Client: What surface does this minibinder cover on its target, a carboxymuconolactone decarboxylase family protein from Pseudomonadota?

Target: MNVSALNTQTLPSALAAGGRITEAYEAVWDALWMQPHLSSQLLELCRLRLARFHQAPAELELRRDTGLDPGKADSLLTGNYFRDPQFSPAERAVLEFTEIYAQDPAAISDDLADAVKEHFGEAGLMCLIEALGFIDGRIRLALIFSTLHTAGTPAHGALS

Starting binder: SYKPDAVRLLEIHIEYLEEFEVFFKGLMKKYGGMLPKELVELAKFFKVMKETLQAILKAIEAS

A model of the two together, with the target as the first chain:
């Protein structure tokens, strides 16, 4: 099974908080994949690009949207999406935004934001900012808790 | 319409970040400076994210 070490079932266990944080997490996660502004396939491309940026192997293997073409996903992960005709101008705008967001959200220019708004409107841009913030944070938590949970030996000696 | 959907999404995301703060404070109390540096840095990033989302929500409500 190629499921991430920190899918939604393992994340509550890794956090050890239970209850309210788990329910709050699930509420955001579900809402992002059901909202009408950005398709689930487009969000999956963003998630995979963020997973690539963070070099997160479990997240790279995970498929949240099962309808995404495997060849398109492979091209995103191993190729140059802005040269590949499989990606529409709308997808390229979002993926370019995602690249800069991953590096430093403060570096996002008005031109990058305007390109997204041209295709998806103000609502789509706001949805994208929300989605990237949550997904990026989720991947980073997954990596941190994977190190603590699966290593057996604490990285910093703190949790044994 | 945009405003009700955007407000709802922002509110639940802010709520998650608030719950994460409670969770992280518990970890700090239990482990203190022994927490991984990466988790401490991520908690700082989440606080900035919460403040950003709160500002966006305020701007939407003002329009």
């Amino acid at each position: 099974m190629n499921v991430s070490a920190l899918n939604t079932q393992t994340l509550p266990s890794a956090l050890a908080a239970g209850g309210r944080i788990t329910e709050a997490y699930e509420a955001v996660w579900d809402a992002l994949w059901m909202q009408p502004h950005l398709s689930s396939q487009l969000l999956e491309l963003c998630r995979l690009r963020l997973a690539r940026f963070h070099q997160a192997p479990a997240e790279l293997e995970l498929r949240r949207d099962t309808g995404l073409d495997p060849g398109k996903a492979d091209s995103l992960l191993t190729g140059n999406y802005f040269r590949d005709p499989q990606f529409s101008p709308a997808e390229r705008a979002v993926l370019e935004f995602t690249e800069i967001y991953a590096q430093d959200p403060a570096a996002i220019s008005d031109d990058l934001a305007d390109a997204v708004k041209e295709h998806f409107g103000e609502a789509g841009l706001m949805c994208l900012i929300e989605a990237l913030g949550f997904i990026d944070g989720r991947i980073r938590l997954a990596l941190i808790f994977s190190t603590l949970h699966t290593a057996g030996t604490p990285a910093h000696g703190a949790l044994s | 319409s945009y405003k009700p959907d955007a407000v709802r999404l922002l509110e639940i995301h802010i709520e998650y970040l608030e719950e994460f703060e409670v969770f992280f404070k518990g970890l700090m109390k239990k482990y203190g400076g022994m927490l991984p540096k990466e988790l401490v840095e991520l908690a700082k990033f989440f606080k900035v994210m919460k403040e950003t989302l709160q500002a966006i929500l305020k701007a939407i409500e003002a329009s």

Consultant: A largely helical, hydrophobic face with scattered charges, against which the binder lays two helices. All structures and binding outcomes here are computed predictions, not measurements.

Client: Binder Phe20 touches target Ile21 and Leu141, and binder Glu38 touches target Ile144. Are Phe20→Ser and Glu38→Asp together likely to reinforce the interaction?

Consultant: No, likely undermined severely. No reliable pose emerges. Losing the ring's hydrophobic packing is a plausible cause, though the swaps aren't separated.

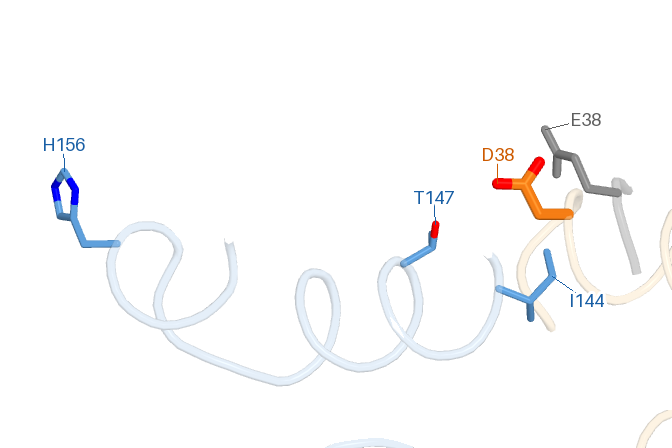
Glu38→Asp near target Ile144, with the old side chain gray, the new orange and target residues blue. Each close-up shows one of several predicted models, with close polar atoms joined by dashes; the description keeps to bonds found in a majority of the models.

Client: Binder Glu19 forms a salt bridge with target Arg20 and touches Ile21 and Ala24. Is binding up, down or flat with Glu19→Thr?

Consultant: Predicted sharply down. The binder's placement becomes uncertain, probably because short, neutral threonine cannot replace the bridge.

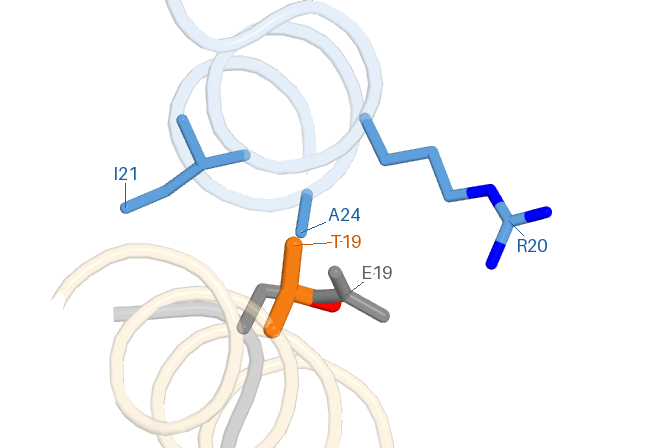
Glu19→Thr beside target Arg20, Ile21 and Ala24.

Client: Binder Phe45 grazes target Tyr101 and Arg140. Does Phe45→Glu strengthen or weaken the complex?

Consultant: It strengthens the modelled complex greatly. Glutamate bridges to target Arg140, apparently replacing an underused ring with a useful charge pair. This design becomes the baseline.

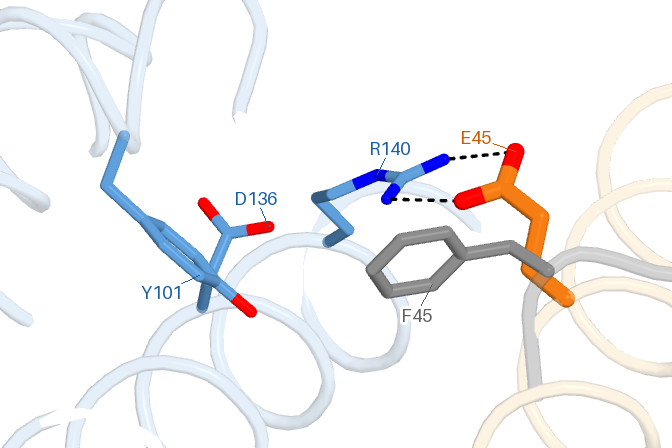
Phe45→Glu beside target Tyr101, Asp136 and Arg140.

Client: Binder Leu27 brushes target Leu6 and Phe145. Does Leu27→Ile make binding less effective?

Consultant: Yes, predicted less effective. Isoleucine makes no lasting contact, and binder Glu19 loses its bridge to target Arg20. Branching near the backbone may disturb the helix.

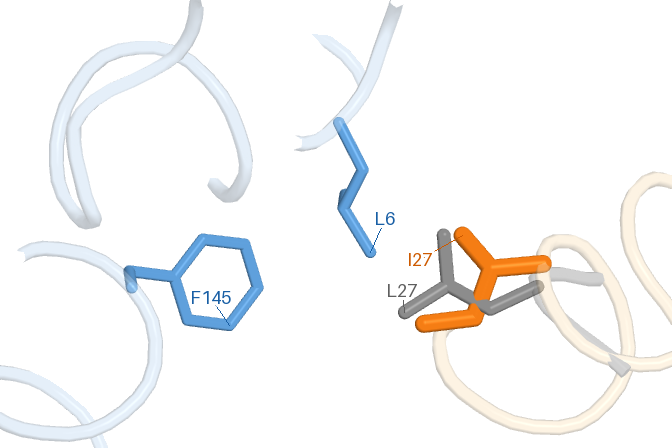
Leu27→Ile near target Leu6 and Phe145.

Client: Binder Ile12 rests on target Ala27, Val28 and Ala31. Is Ile12→Arg an improvement or a regression?

Consultant: A regression in predicted binding. Arginine reaches the same residues, but its charge probably suits that nonpolar patch poorly. Contacts with target Leu6 and Met126 also disappear.

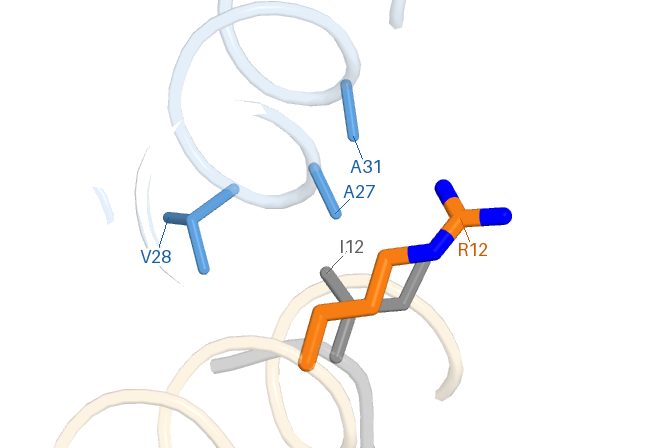
Ile12→Arg against target Ala27, Val28 and Ala31.

Client: Binder Ile56 touches target Met126. Which way does affinity move with Ile56→Leu?

Consultant: Predicted affinity stays put, and so does the baseline. Leucine doesn't hold that contact, suggesting it contributes little.

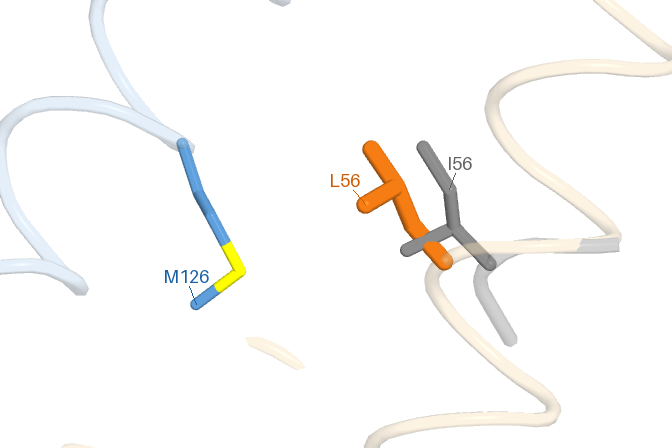
Ile56→Leu near target Met126.

Client: Binder Leu39, on the second helix, meets target Phe145. Is Leu39→Glu likely to reinforce the interaction?

Consultant: No, likely undermined badly. No convincing complex forms, perhaps because burying a charge against hydrophobic surface is costly.

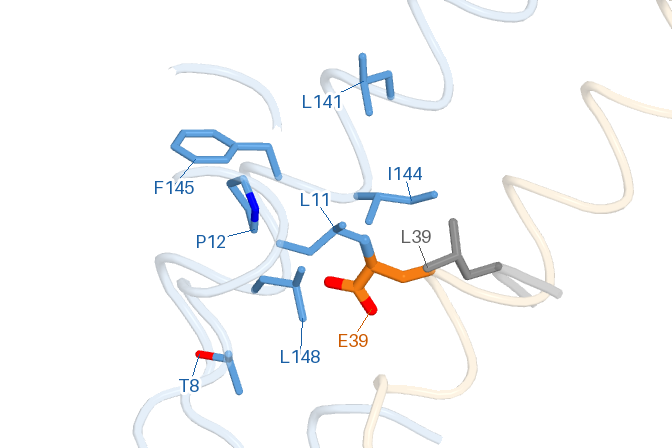
Leu39→Glu near target Ile144, Phe145 and Leu148.

Client: Binder Glu19 pairs with target Arg20, while its neighbor covers target Ile21 and Leu141. Up, down or flat for Glu19→Phe with Phe20→Tyr?

Consultant: Far down in predicted binding, with no dependable pose. Losing the bridge could suffice, as the threonine design suggests, but tyrosine's hydroxyl may also fit poorly.

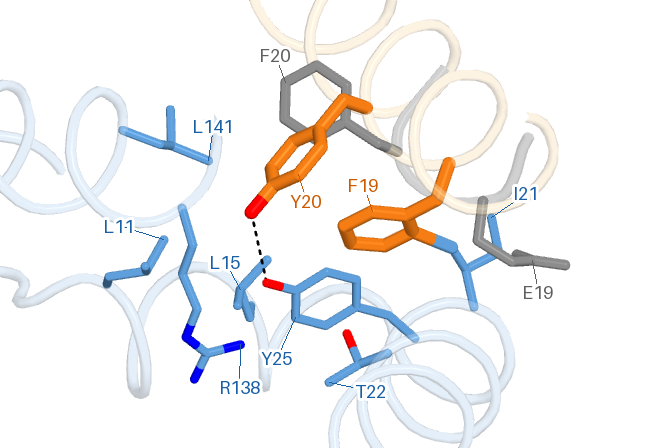
Phe20→Tyr and Glu19→Phe near target Ile21, Tyr25 and Leu141.

Client: Binder Lys3 has no stable partner, and binder Glu15 bridges to target Arg20. Do Lys3→Asp and Glu15→Lys strengthen or weaken the complex?

Consultant: They strengthen it in the prediction, and both join the baseline. Binder Asp3 hydrogen-bonds to target His37, while binder Lys15 gives up the bridge and skims target Ala24. The new bond may outweigh that loss, but neither swap is isolated.

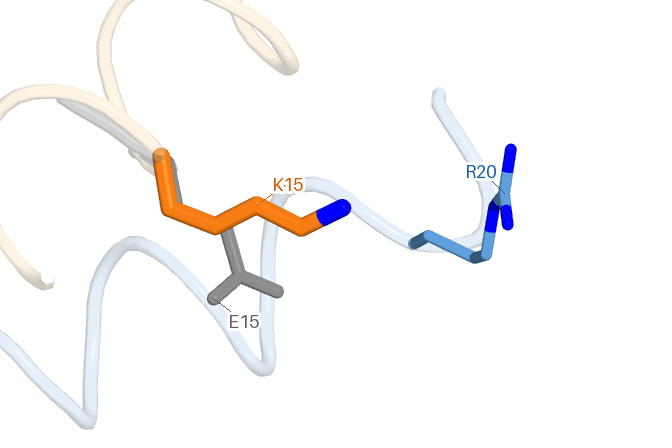
Glu15→Lys near target Arg20.

Client: Binder Asp5 touches target Pro36, and binder Tyr16 nestles among target Ile21, Ala24, Tyr25, Val28 and Phe134. Do Asp5→Met and Tyr16→Met make binding less effective?

Consultant: No, predicted about equally effective, and neither is kept. The methionines preserve most of those contacts, which may explain it, although binder Phe20, Phe23 and Phe46 lose some packing.

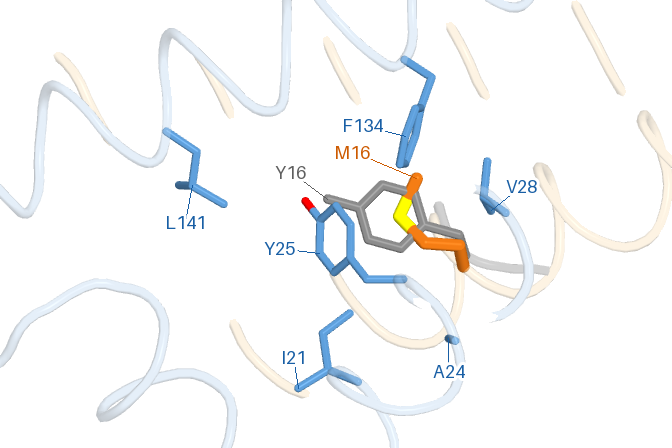
Tyr16→Met among target Ala24, Tyr25, Val28 and Phe134.

Client: Binder Met49 lies over target Gly133. Is Met49→Ala an improvement or a regression?

Consultant: Neither; computed binding is on par, so methionine stays. Alanine loses the contact, which seems dispensable.

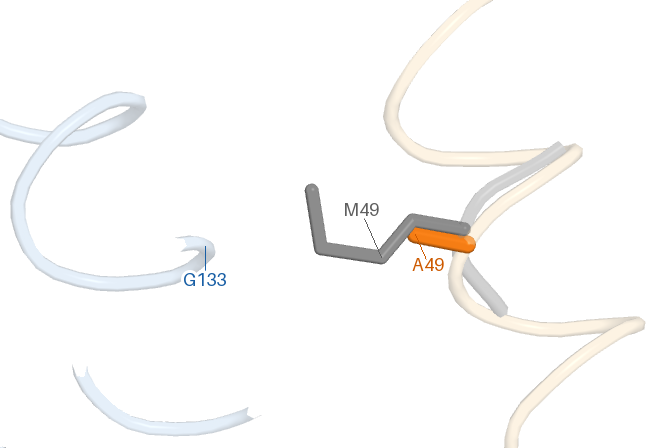
Met49→Ala near target Gly133.

Client: Binder Leu9 sits against target Leu32 and Glu130. Where does affinity move with Leu9→Arg?

Consultant: Steeply downward in the prediction, leaving no trustworthy pose. Despite the nearby glutamate, this site probably needs compact hydrophobic packing.

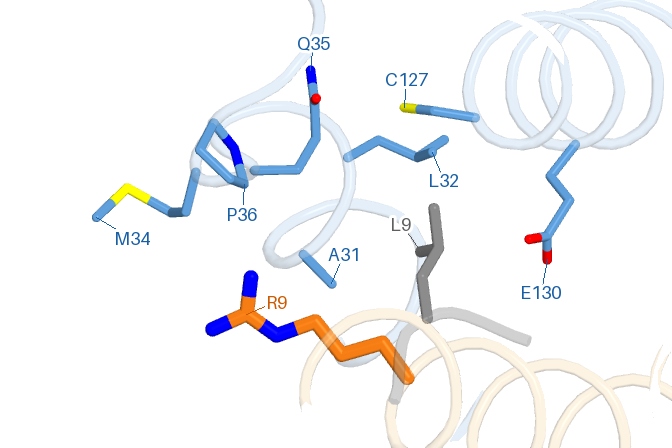
Leu9→Arg laid onto the earlier design's pose, near target Leu32, Cys127 and Glu130.

Client: Binder Glu45 bridges to target Arg140. Is Glu45→Pro likely to reinforce the interaction?

Consultant: No, likely undermined heavily. Proline still touches the arginine but cannot pair with its charge, and may distort the second helix.

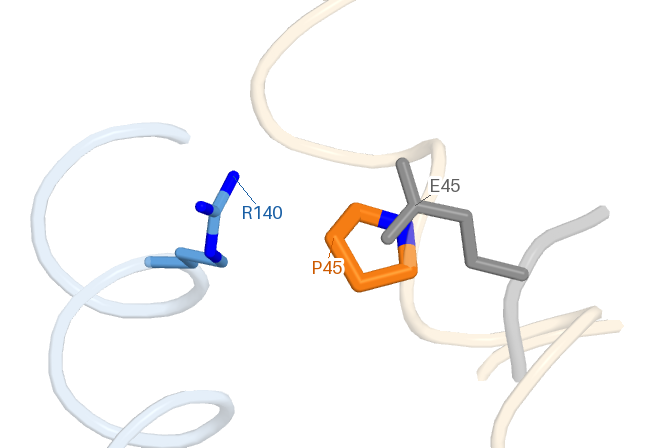
Glu45→Pro beside target Arg140.

Client: Binder Leu53 leans on target Glu130. Up, down or flat for Leu53→Lys?

Consultant: Predicted binding goes up, giving a new baseline. Lysine keeps the packing and adds a salt bridge to that glutamate, the likely source of the gain. Binder Ala6 also picks up target Ala123 and Met126, while some other contacts lapse.

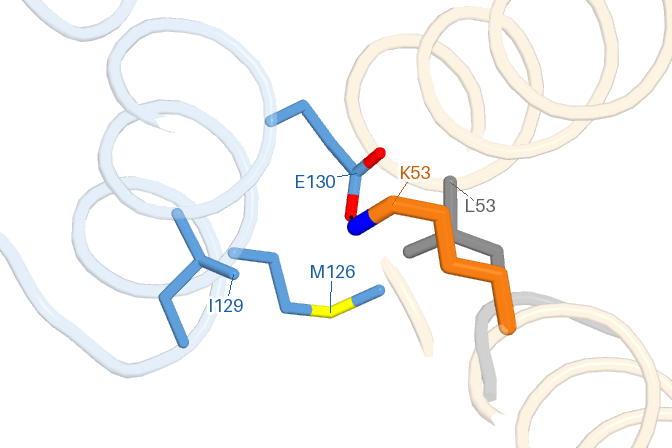
Leu53→Lys beside target Met126, Ile129 and Glu130.

Client: Binder Leu9 now contacts target Ala31, Leu32, Cys127 and Glu130, and binder Leu10 shares that glutamate. Do Leu9→Tyr and Leu10→Asn strengthen or weaken the complex?

Consultant: They weaken the modelled complex greatly. Tyrosine trades target Cys127 for Val28, asparagine hardly reaches the glutamate, and binder Asp3 and Asp5 lose packing. The larger ring may displace this end of the binder, though either swap could be responsible.

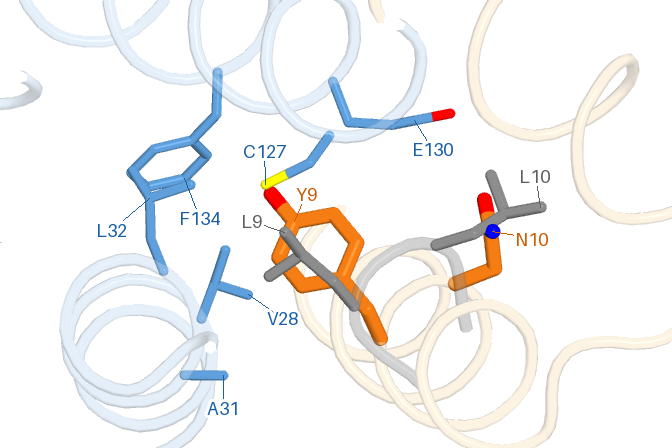
Leu9→Tyr and Leu10→Asn near target Val28, Leu32, Cys127 and Glu130.

Client: Binder Tyr16 occupies the patch around target Tyr25 and Phe134, while binder Met34, in the connecting loop, lacks a regular partner. Do Tyr16→Phe and Met34→Lys make binding less effective?

Consultant: No, expected binding is about equal, so the baseline stands. Phenylalanine retains most of the patch, suggesting the hydroxyl is optional, and lysine only brushes target Met1.

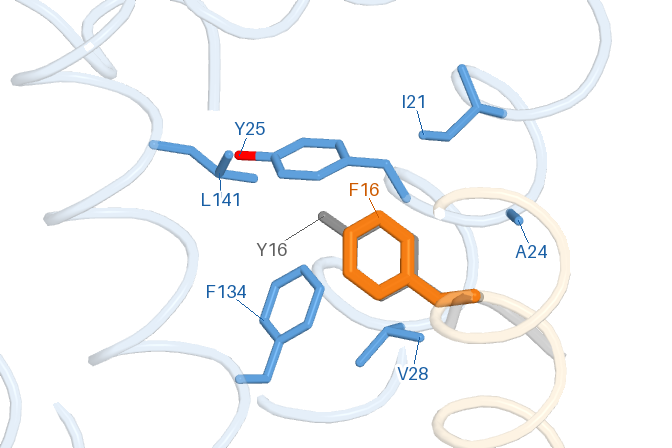
Tyr16→Phe among target Ile21, Ala24, Tyr25 and Phe134.

Client: Which design ranks best overall?

Consultant: The one carrying Lys3→Asp, Glu15→Lys, Phe45→Glu and Leu53→Lys. It is predicted to bind far better than the start, with a confidently modelled interface.

Its sequence: SYDPDAVRLLEIHIKYLEEFEVFFKGLMKKYGGMLPKELVELAKEFKVMKETKQAILKAIEAS

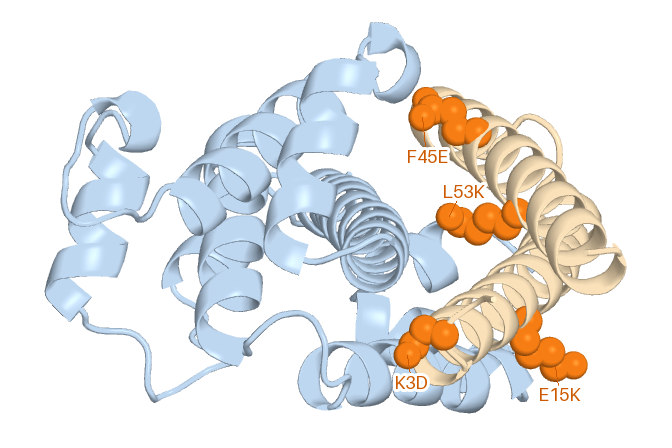
The final complex, with the target pale blue, the binder pale orange and side chains differing from the start as orange spheres.

Client: So what does this target want from a binder?

Consultant: The predictions favor hydrophobic packing supported by matched charges. Binder Glu19, Glu45 and Lys53 pair with target Arg20, Arg140 and Glu130, respectively. Binder Asp3 bonds to target His37, though its benefit is seen only alongside binder Lys15, which sits near the like charge of target Arg20.

On the binder, they favor aliphatic side chains at 9, 12 and 39, leucine over isoleucine at 27, and probably phenylalanine at 20. Position 16 appears to accept several large, mostly nonpolar residues, while 49 and 56 tolerate the swaps tried. Binder His13, Phe23, Leu42 and Phe46 also line the interface but are untested. Avoid putting charges against the hydrophobic patches, removing the acids at 19 or 45, or placing proline within the second helix.